# Designing a nanobody against an anti-sigma-factor antagonist

Target, an anti-sigma-factor antagonist from Actinomycetes: MNSTPSPREPRPRALPDCALLTLPPEIDLGNADDLLAMVVRTLAVEAEYPQVVVLDLTATDFMDSQGVRFVSTLRTRLPATTELRLATAPHGLVARVLRLSGLRRDVPVYDDLLEAVAGRSYVVG

Starting nanobody, numbered sequentially along the chain: QVQLVESGGGSVQAGGSLRLSCAASGQTDGIYFRGWFRQAPGKEREGVAALFASVGSTYYADSVKGRFTVSLDNAKNTVYLQMNSLKPEDTALYYCAAARRNPNGVYYLNRDTYWGQGTQVTVSA

All structures and outcomes here are computed predictions, not laboratory measurements.

## Arg101Lys

Q: Is the Arg101Lys mutant predicted to bind better than the starting design?

A: No, it is on par. In the binder's CDR3 loop, Arg101 hydrogen-bonds to target Thr22, whereas lysine finds no lasting partner. That bond seems dispensable, though a new contact between binder Val106 and target Leu21 may compensate. The starting design remains the running best.

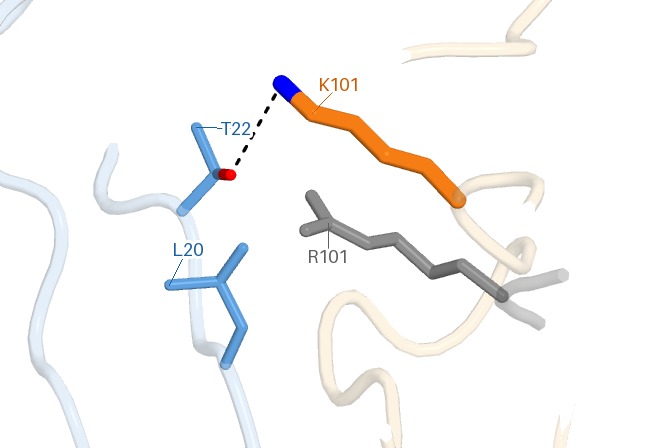
Arg101Lys beside target Leu20 and Thr22, with the old side chain gray, the new one orange and target residues blue. The close-ups each come from a single predicted structure, whose polar contacts are dashed; the discussion ignores those that don't recur across predictions.

## Phe52Leu

Q: What happens to predicted binding when the binder carries Phe52Leu?

A: It probably stays level. The CDR2 phenylalanine rests against target Leu20 and Leu113, and the smaller leucine gives up those contacts. Binder Glu44 also loses its salt bridge to target Arg13, while binder Val106 gains target Leu21. The contacts do not explain why the losses cost so little. The edit is not kept.

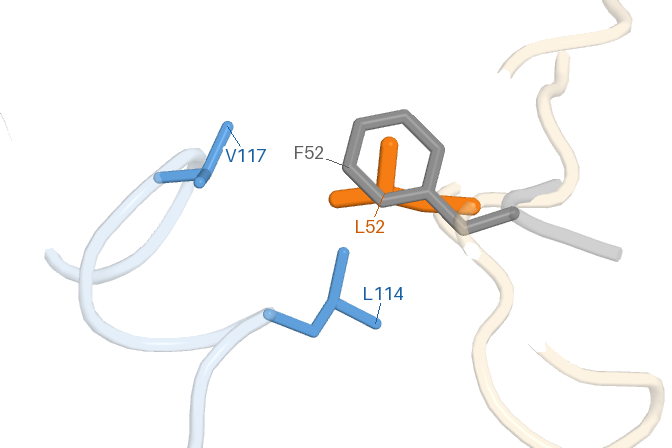
Phe52Leu near target Leu114 and Val117, with the old binder laid onto the new pose.

## Ser57Lys/Leu109Ile/Asn110Ile

Q: Does Ser57Lys/Leu109Ile/Asn110Ile help or harm predicted binding?

A: Neither, really. Binder position 57 in CDR2 stays out of steady contact, but the pose shifts. In CDR3, Leu109 touches target Leu15, Cys18 and Val117; isoleucine instead meets Ala19 and Thr42, and its backbone hydrogen bond moves from Cys18 to Leu20. Binder Ile110 only grazes the target, losing asparagine's hydrogen bond to target Asp17. The loop appears to find a comparable fit, and the running best is unchanged.

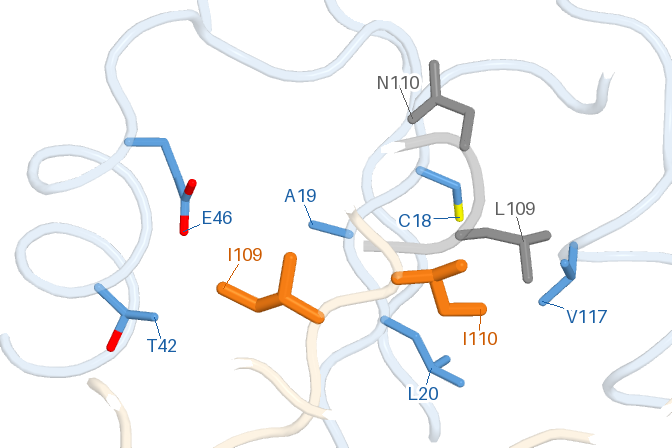
Leu109Ile and Asn110Ile near target Cys18, Ala19, Leu20 and Thr42, with the old binder laid onto the new pose.

## Tyr107Val

Q: How does Tyr107Val change affinity for the target?

A: It is predicted to raise it greatly. This CDR3 position keeps its backbone hydrogen bond to target Leu20, although tyrosine's packing against that residue disappears. Binder Ala50 now reaches target Leu114 and binder Val106 reaches Leu21, while contacts with target Arg13 and Leu43 are lost. Valine favors an extended backbone, so it may suit pairing with the target's strand. This mutant becomes the running best.

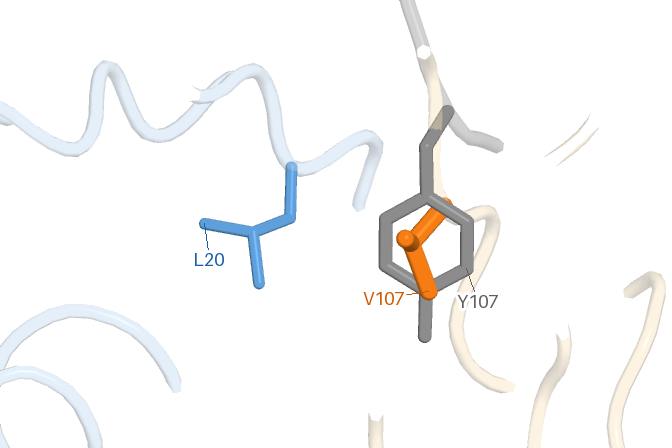
Tyr107Val beside target Leu20.

## Thr113Val

Q: In which direction does Thr113Val shift predicted affinity?

A: Downward. Thr113, late in the binder's CDR3, lies against target Leu15. Valine is similar in shape but lacks the hydroxyl, and here it loses that contact as the pose shifts. Binder Asn110 gains target Pro16, while binder Ala50 leaves Leu114. The cost may come from this repositioning more than from valine's chemistry. The running best keeps threonine.

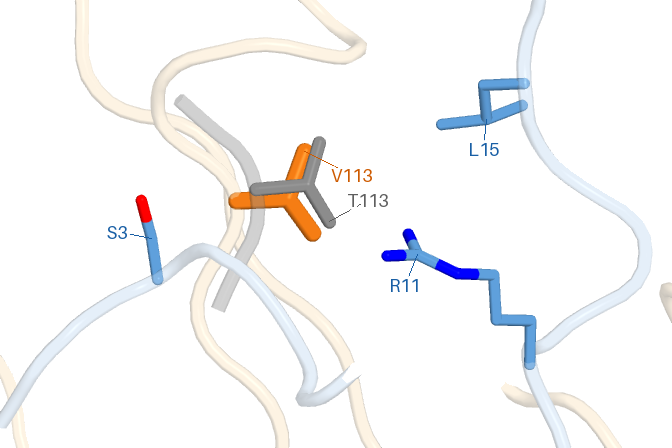
Thr113Val with target Ser3, Arg11 and Leu15.

## Asp29Ser/Arg100Ala/Arg101Lys

Q: With Asp29Ser/Arg100Ala/Arg101Lys, would the binder be expected to hold the target more firmly?

A: No, about as firmly as before. Binder positions 29 in CDR1 and 100 in CDR3 make no steady contact either way, and position 101 merely brushes target Thr22 as arginine or lysine. Such peripheral side chains probably contribute little. Binder Ala50 loses target Leu114 without evident cost. These edits are set aside.

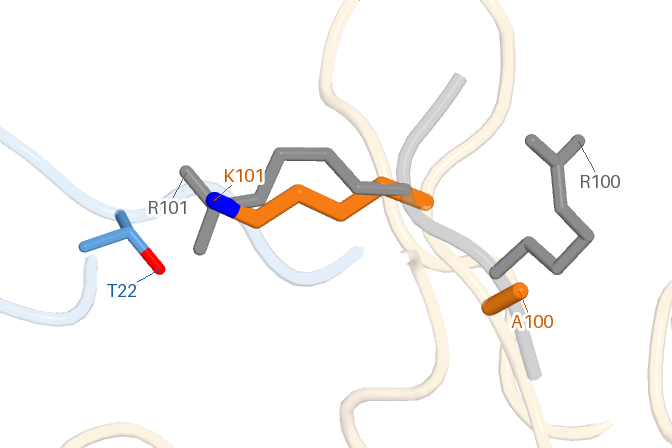
Arg100Ala and Arg101Lys with target Thr22.

## Tyr108Arg/Leu109Thr/Asn110Arg

Q: Is Tyr108Arg/Leu109Thr/Asn110Arg a predicted improvement over the running best?

A: No, it is a large step backward. Binder Tyr108 lies against target Ala19 and Glu46, and arginine adds salt bridges to Asp17 and Glu46. Binder Thr109 gains hydrogen bonds to the target backbone but loses leucine's contact with target Val117. Binder Arg110 leans on target Asp17, giving up asparagine's bonds to Arg11 and Leu15, and the pose shifts. The new polar contacts may not repay lost hydrophobic packing, though no single edit can be blamed. None is kept.

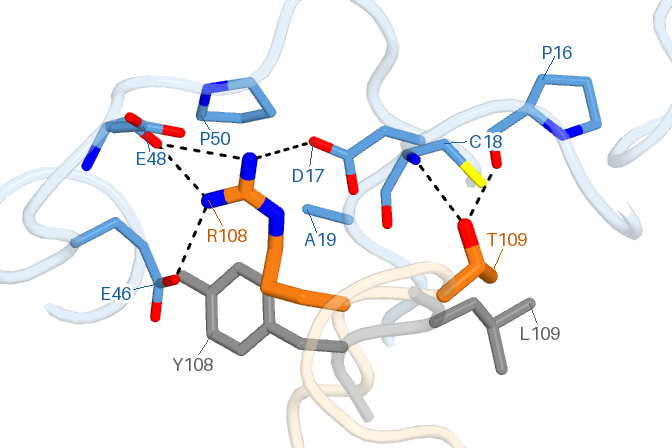
Tyr108Arg and Leu109Thr among target Pro16, Asp17, Cys18, Ala19 and Glu46.

## Phe52Pro/Tyr59Lys/Tyr108Met

Q: What is expected of binding when the binder carries Phe52Pro/Tyr59Lys/Tyr108Met?

A: It probably deteriorates sharply. In the running best, Phe52 covers target Leu20, Leu113 and Leu114, binder Tyr59 in CDR2 touches Leu114, and binder Tyr108 meets Ala19 and Glu46. The mutant cannot be placed reliably on the target, so its contacts are unknown. Removing these rings together plausibly strips away too much packing, and the edits are dropped.

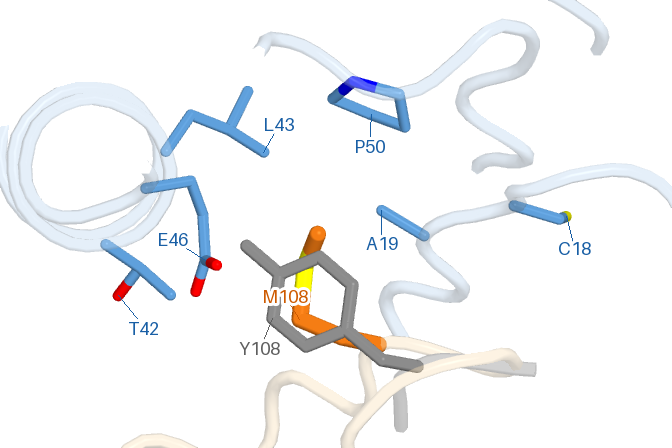
Tyr108Met with target Ala19, Thr42, Leu43, Glu46 and Pro50.

## Leu109Phe

Q: Does Leu109Phe help or harm modelled binding?

A: It harms it. Phenylalanine keeps leucine's backbone bond to target Cys18 and its packing against Cys18 and Val117, and it adds Leu20. Binder Ala50 loses target Leu114. The contacts give no clear explanation, though the rigid ring may fit this spot less comfortably. Leu109 stays.

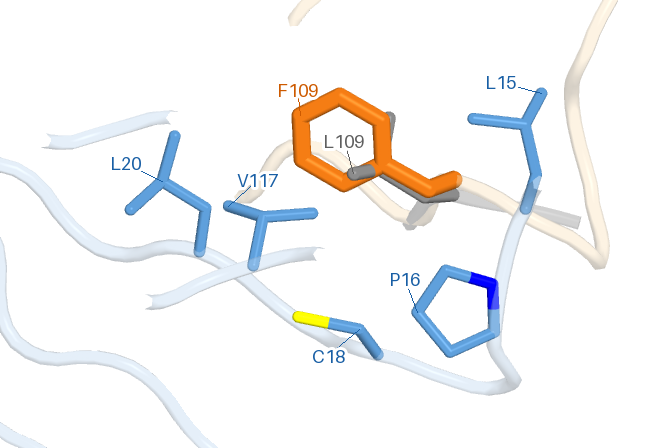
Leu109Phe among target Cys18, Leu20 and Val117.

## Phe52Gln

Q: How does Phe52Gln change predicted affinity?

A: It probably lowers it. Glutamine trades the ring's contacts with target Leu20, Leu113 and Leu114 for a hydrogen bond to Asp56. The pose shifts, bringing binder Phe33 to target Leu114, and binder Val107 and Leu109 to Leu20. A polar side chain seems a poor match for this leucine-rich patch. The running best stands.

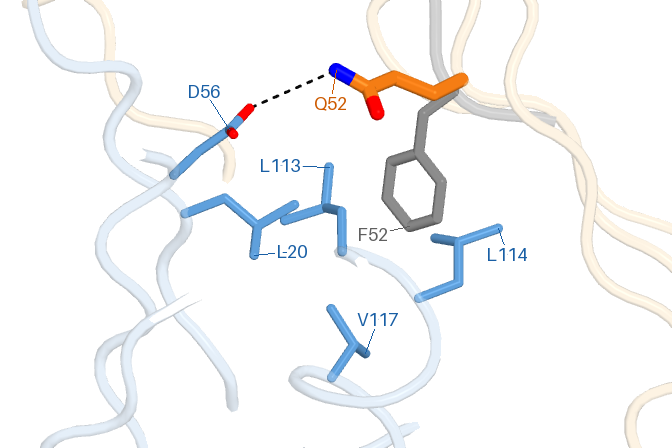
Phe52Gln with target Leu20, Asp56, Leu113 and Leu114.

## Tyr108Val/Arg111Tyr/Thr113Val

Q: Which way does Tyr108Val/Arg111Tyr/Thr113Val move predicted affinity?

A: Steeply downward, and no dependable bound arrangement emerges. In the running best, CDR3's Arg111 forms salt bridges with target Asp17 and Glu46 and hydrogen-bonds to the backbone of Glu48 and Tyr49. Tyrosine cannot supply that charge. The mutant also replaces the binder's ring beside target Ala19 and its threonine beside Leu15, so the cause may be shared. Nothing carries forward.

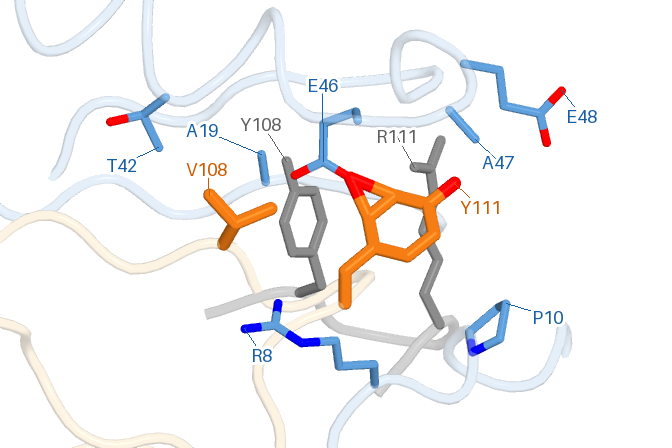
Tyr108Val and Arg111Tyr with target Ala19, Thr42, Glu46 and Glu48.

## Phe52Tyr

Q: With Phe52Tyr, would the modelled binder hold on more firmly?

A: No, less firmly. Tyrosine retains target Leu20, Leu113 and Leu114 and adds Val117, but binder Ala50 loses target Leu114 and framework Trp115 loses target Leu15. The added hydroxyl may be unwelcome among hydrophobic residues, which would agree with the glutamine result and with leucine being tolerated earlier. Phe52 stays.

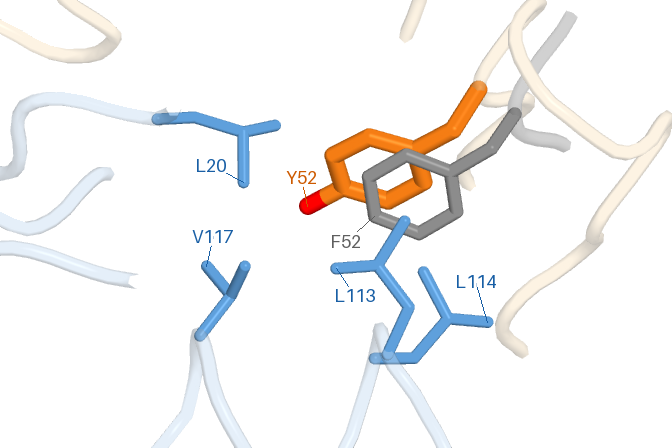
Phe52Tyr against target Leu20, Leu113, Leu114 and Val117.

## Phe33Trp/Tyr59Trp/Asn104Tyr

Q: Is Phe33Trp/Tyr59Trp/Asn104Tyr predicted to improve on the running best?

A: No, it falls far behind. In CDR1, Phe33 rests on target Leu15, whereas tryptophan only skims Leu114. Binder Trp59 keeps target Leu114 and adds a hydrogen bond to Asp112. In CDR3, Tyr104 keeps target Thr42 and adds Val45. Losing the Leu15 contact or accommodating the extra bulk may outweigh these gains, but the effects cannot be separated. The edits are discarded.

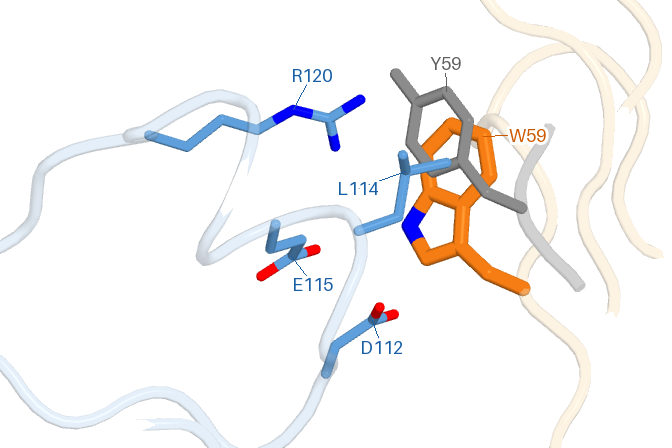
Tyr59Trp near target Asp112, Leu114, Glu115 and Arg120.

## Ala53Pro/Ala99Val/Thr113Val

Q: What happens to predicted binding with Ala53Pro/Ala99Val/Thr113Val?

A: It probably improves. Binder positions 53 in CDR2 and 99 in CDR3 make no steady contact before or after, and this time Val113 retains target Leu15. The pose shifts, and framework Gly47 forms backbone hydrogen bonds with target Pro12 and Arg13. Binder Tyr32 trades its bond to target Asp56 for packing against Leu113, which binder Phe52 leaves, and binder Ala50 loses Leu114.

Thr113Val alone was unfavorable, so its companions appear to matter, perhaps by shaping the loops. This mutant becomes the running best, with all three edits carried forward.

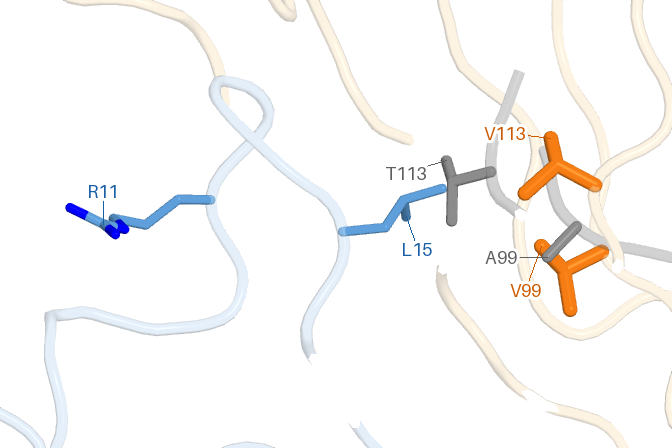
Ala99Val and Thr113Val with target Arg11 and Leu15.

## Tyr59Leu/Val107Trp/Tyr108Asn

Q: Is Tyr59Leu/Val107Trp/Tyr108Asn expected to help or harm binding?

A: It harms it greatly, leaving the binder's placement uncertain. In the running best, Tyr59 touches target Pro10, binder Val107 pairs with and rests against Leu20, and binder Tyr108 spans Ala19, Leu43, Glu46 and Pro50. Tryptophan returns bulk to a position where valine outperformed tyrosine, and asparagine removes a broad ring. Either could contribute, as could the change at 59. None is kept.

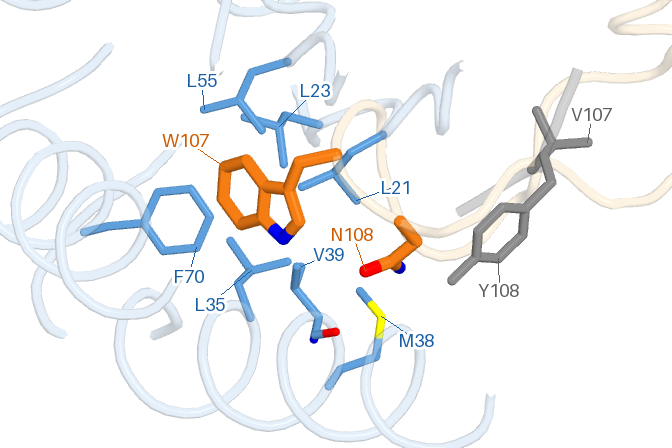
Val107Trp and Tyr108Asn with target Leu21, Leu23, Met38 and Val39, the mutant laid onto the earlier design's pose.

## Ala50Trp/Pro103Gln/Tyr108Val

Q: How does Ala50Trp/Pro103Gln/Tyr108Val change computed affinity?

A: It probably lowers it a great deal. In CDR2, Ala50 only grazes target Pro12, while tryptophan reaches Leu15 and Leu114. In CDR3, Gln103 loses proline's faint touch on target Thr22, and Val108 keeps only Ala19 of tyrosine's partners. The pose shifts, breaking backbone bonds from binder Gly47 to target Pro12 and from binder Asn104 to Thr22. New packing apparently cannot offset these losses, and the running best stands.

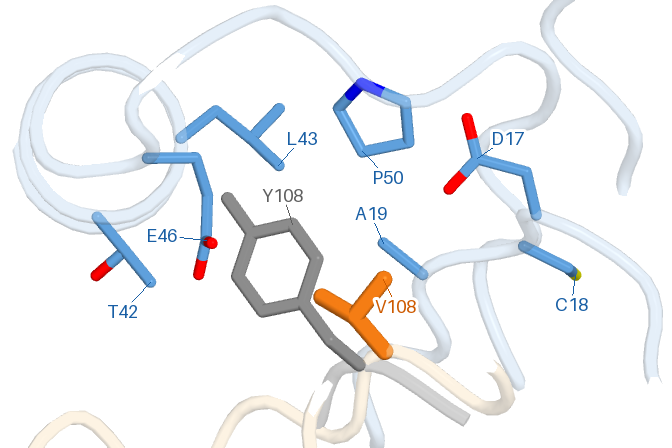
Tyr108Val with target Ala19, Leu43, Glu46 and Pro50.

## What this target wants

The best design overall carries Ala53Pro/Ala99Val/Tyr107Val/Thr113Val. It is predicted to bind far better than the start, with a confidently modelled interface.

Final sequence: QVQLVESGGGSVQAGGSLRLSCAASGQTDGIYFRGWFRQAPGKEREGVAALFPSVGSTYYADSVKGRFTVSLDNAKNTVYLQMNSLKPEDTALYYCAAVRRNPNGVVYLNRDVYWGQGTQVTVSA

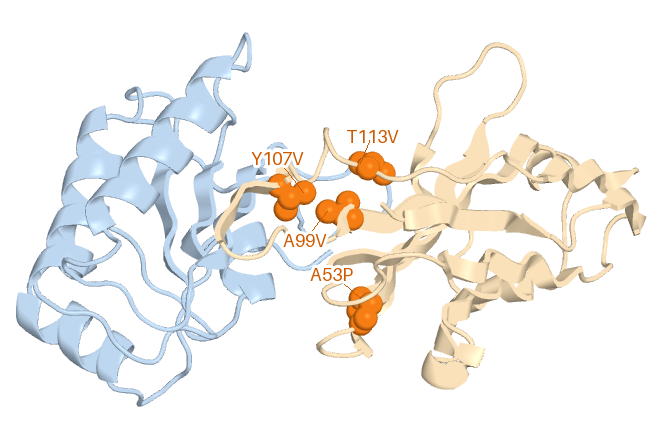
The final complex, with the target pale blue, the binder pale orange and side chains that differ from the start as orange spheres.

The predictions favor a CDR3 that pairs backbone to backbone with the target's strand: binder Asn104 and Gly105 with Thr22, Val107 with Leu20, and Leu109 with Cys18. Compact valine at 107 gives the clearest single gain, and leucine suits 109 better than phenylalanine.

They also favor keeping binder Tyr108 across target Ala19, Leu43, Glu46 and Pro50, and a positive Arg111 beside target Asp17 and Glu46. Every mutant replacing either fares far worse, although neither is changed alone.

Hydrophobic surfaces complete the interface. Binder Tyr32 and Phe52 cover the patch around target Leu114, while binder Phe33, Phe37 and Val113 gather around Leu15. Valine at 113 is favored only in company with Pro53 and Val99, and binder positions 29, 100 and 101 appear tolerant.

The predictions argue against polar groups at binder position 52, large rings at 107 or 109, and giving up established packing merely to add hydrogen bonds or salt bridges.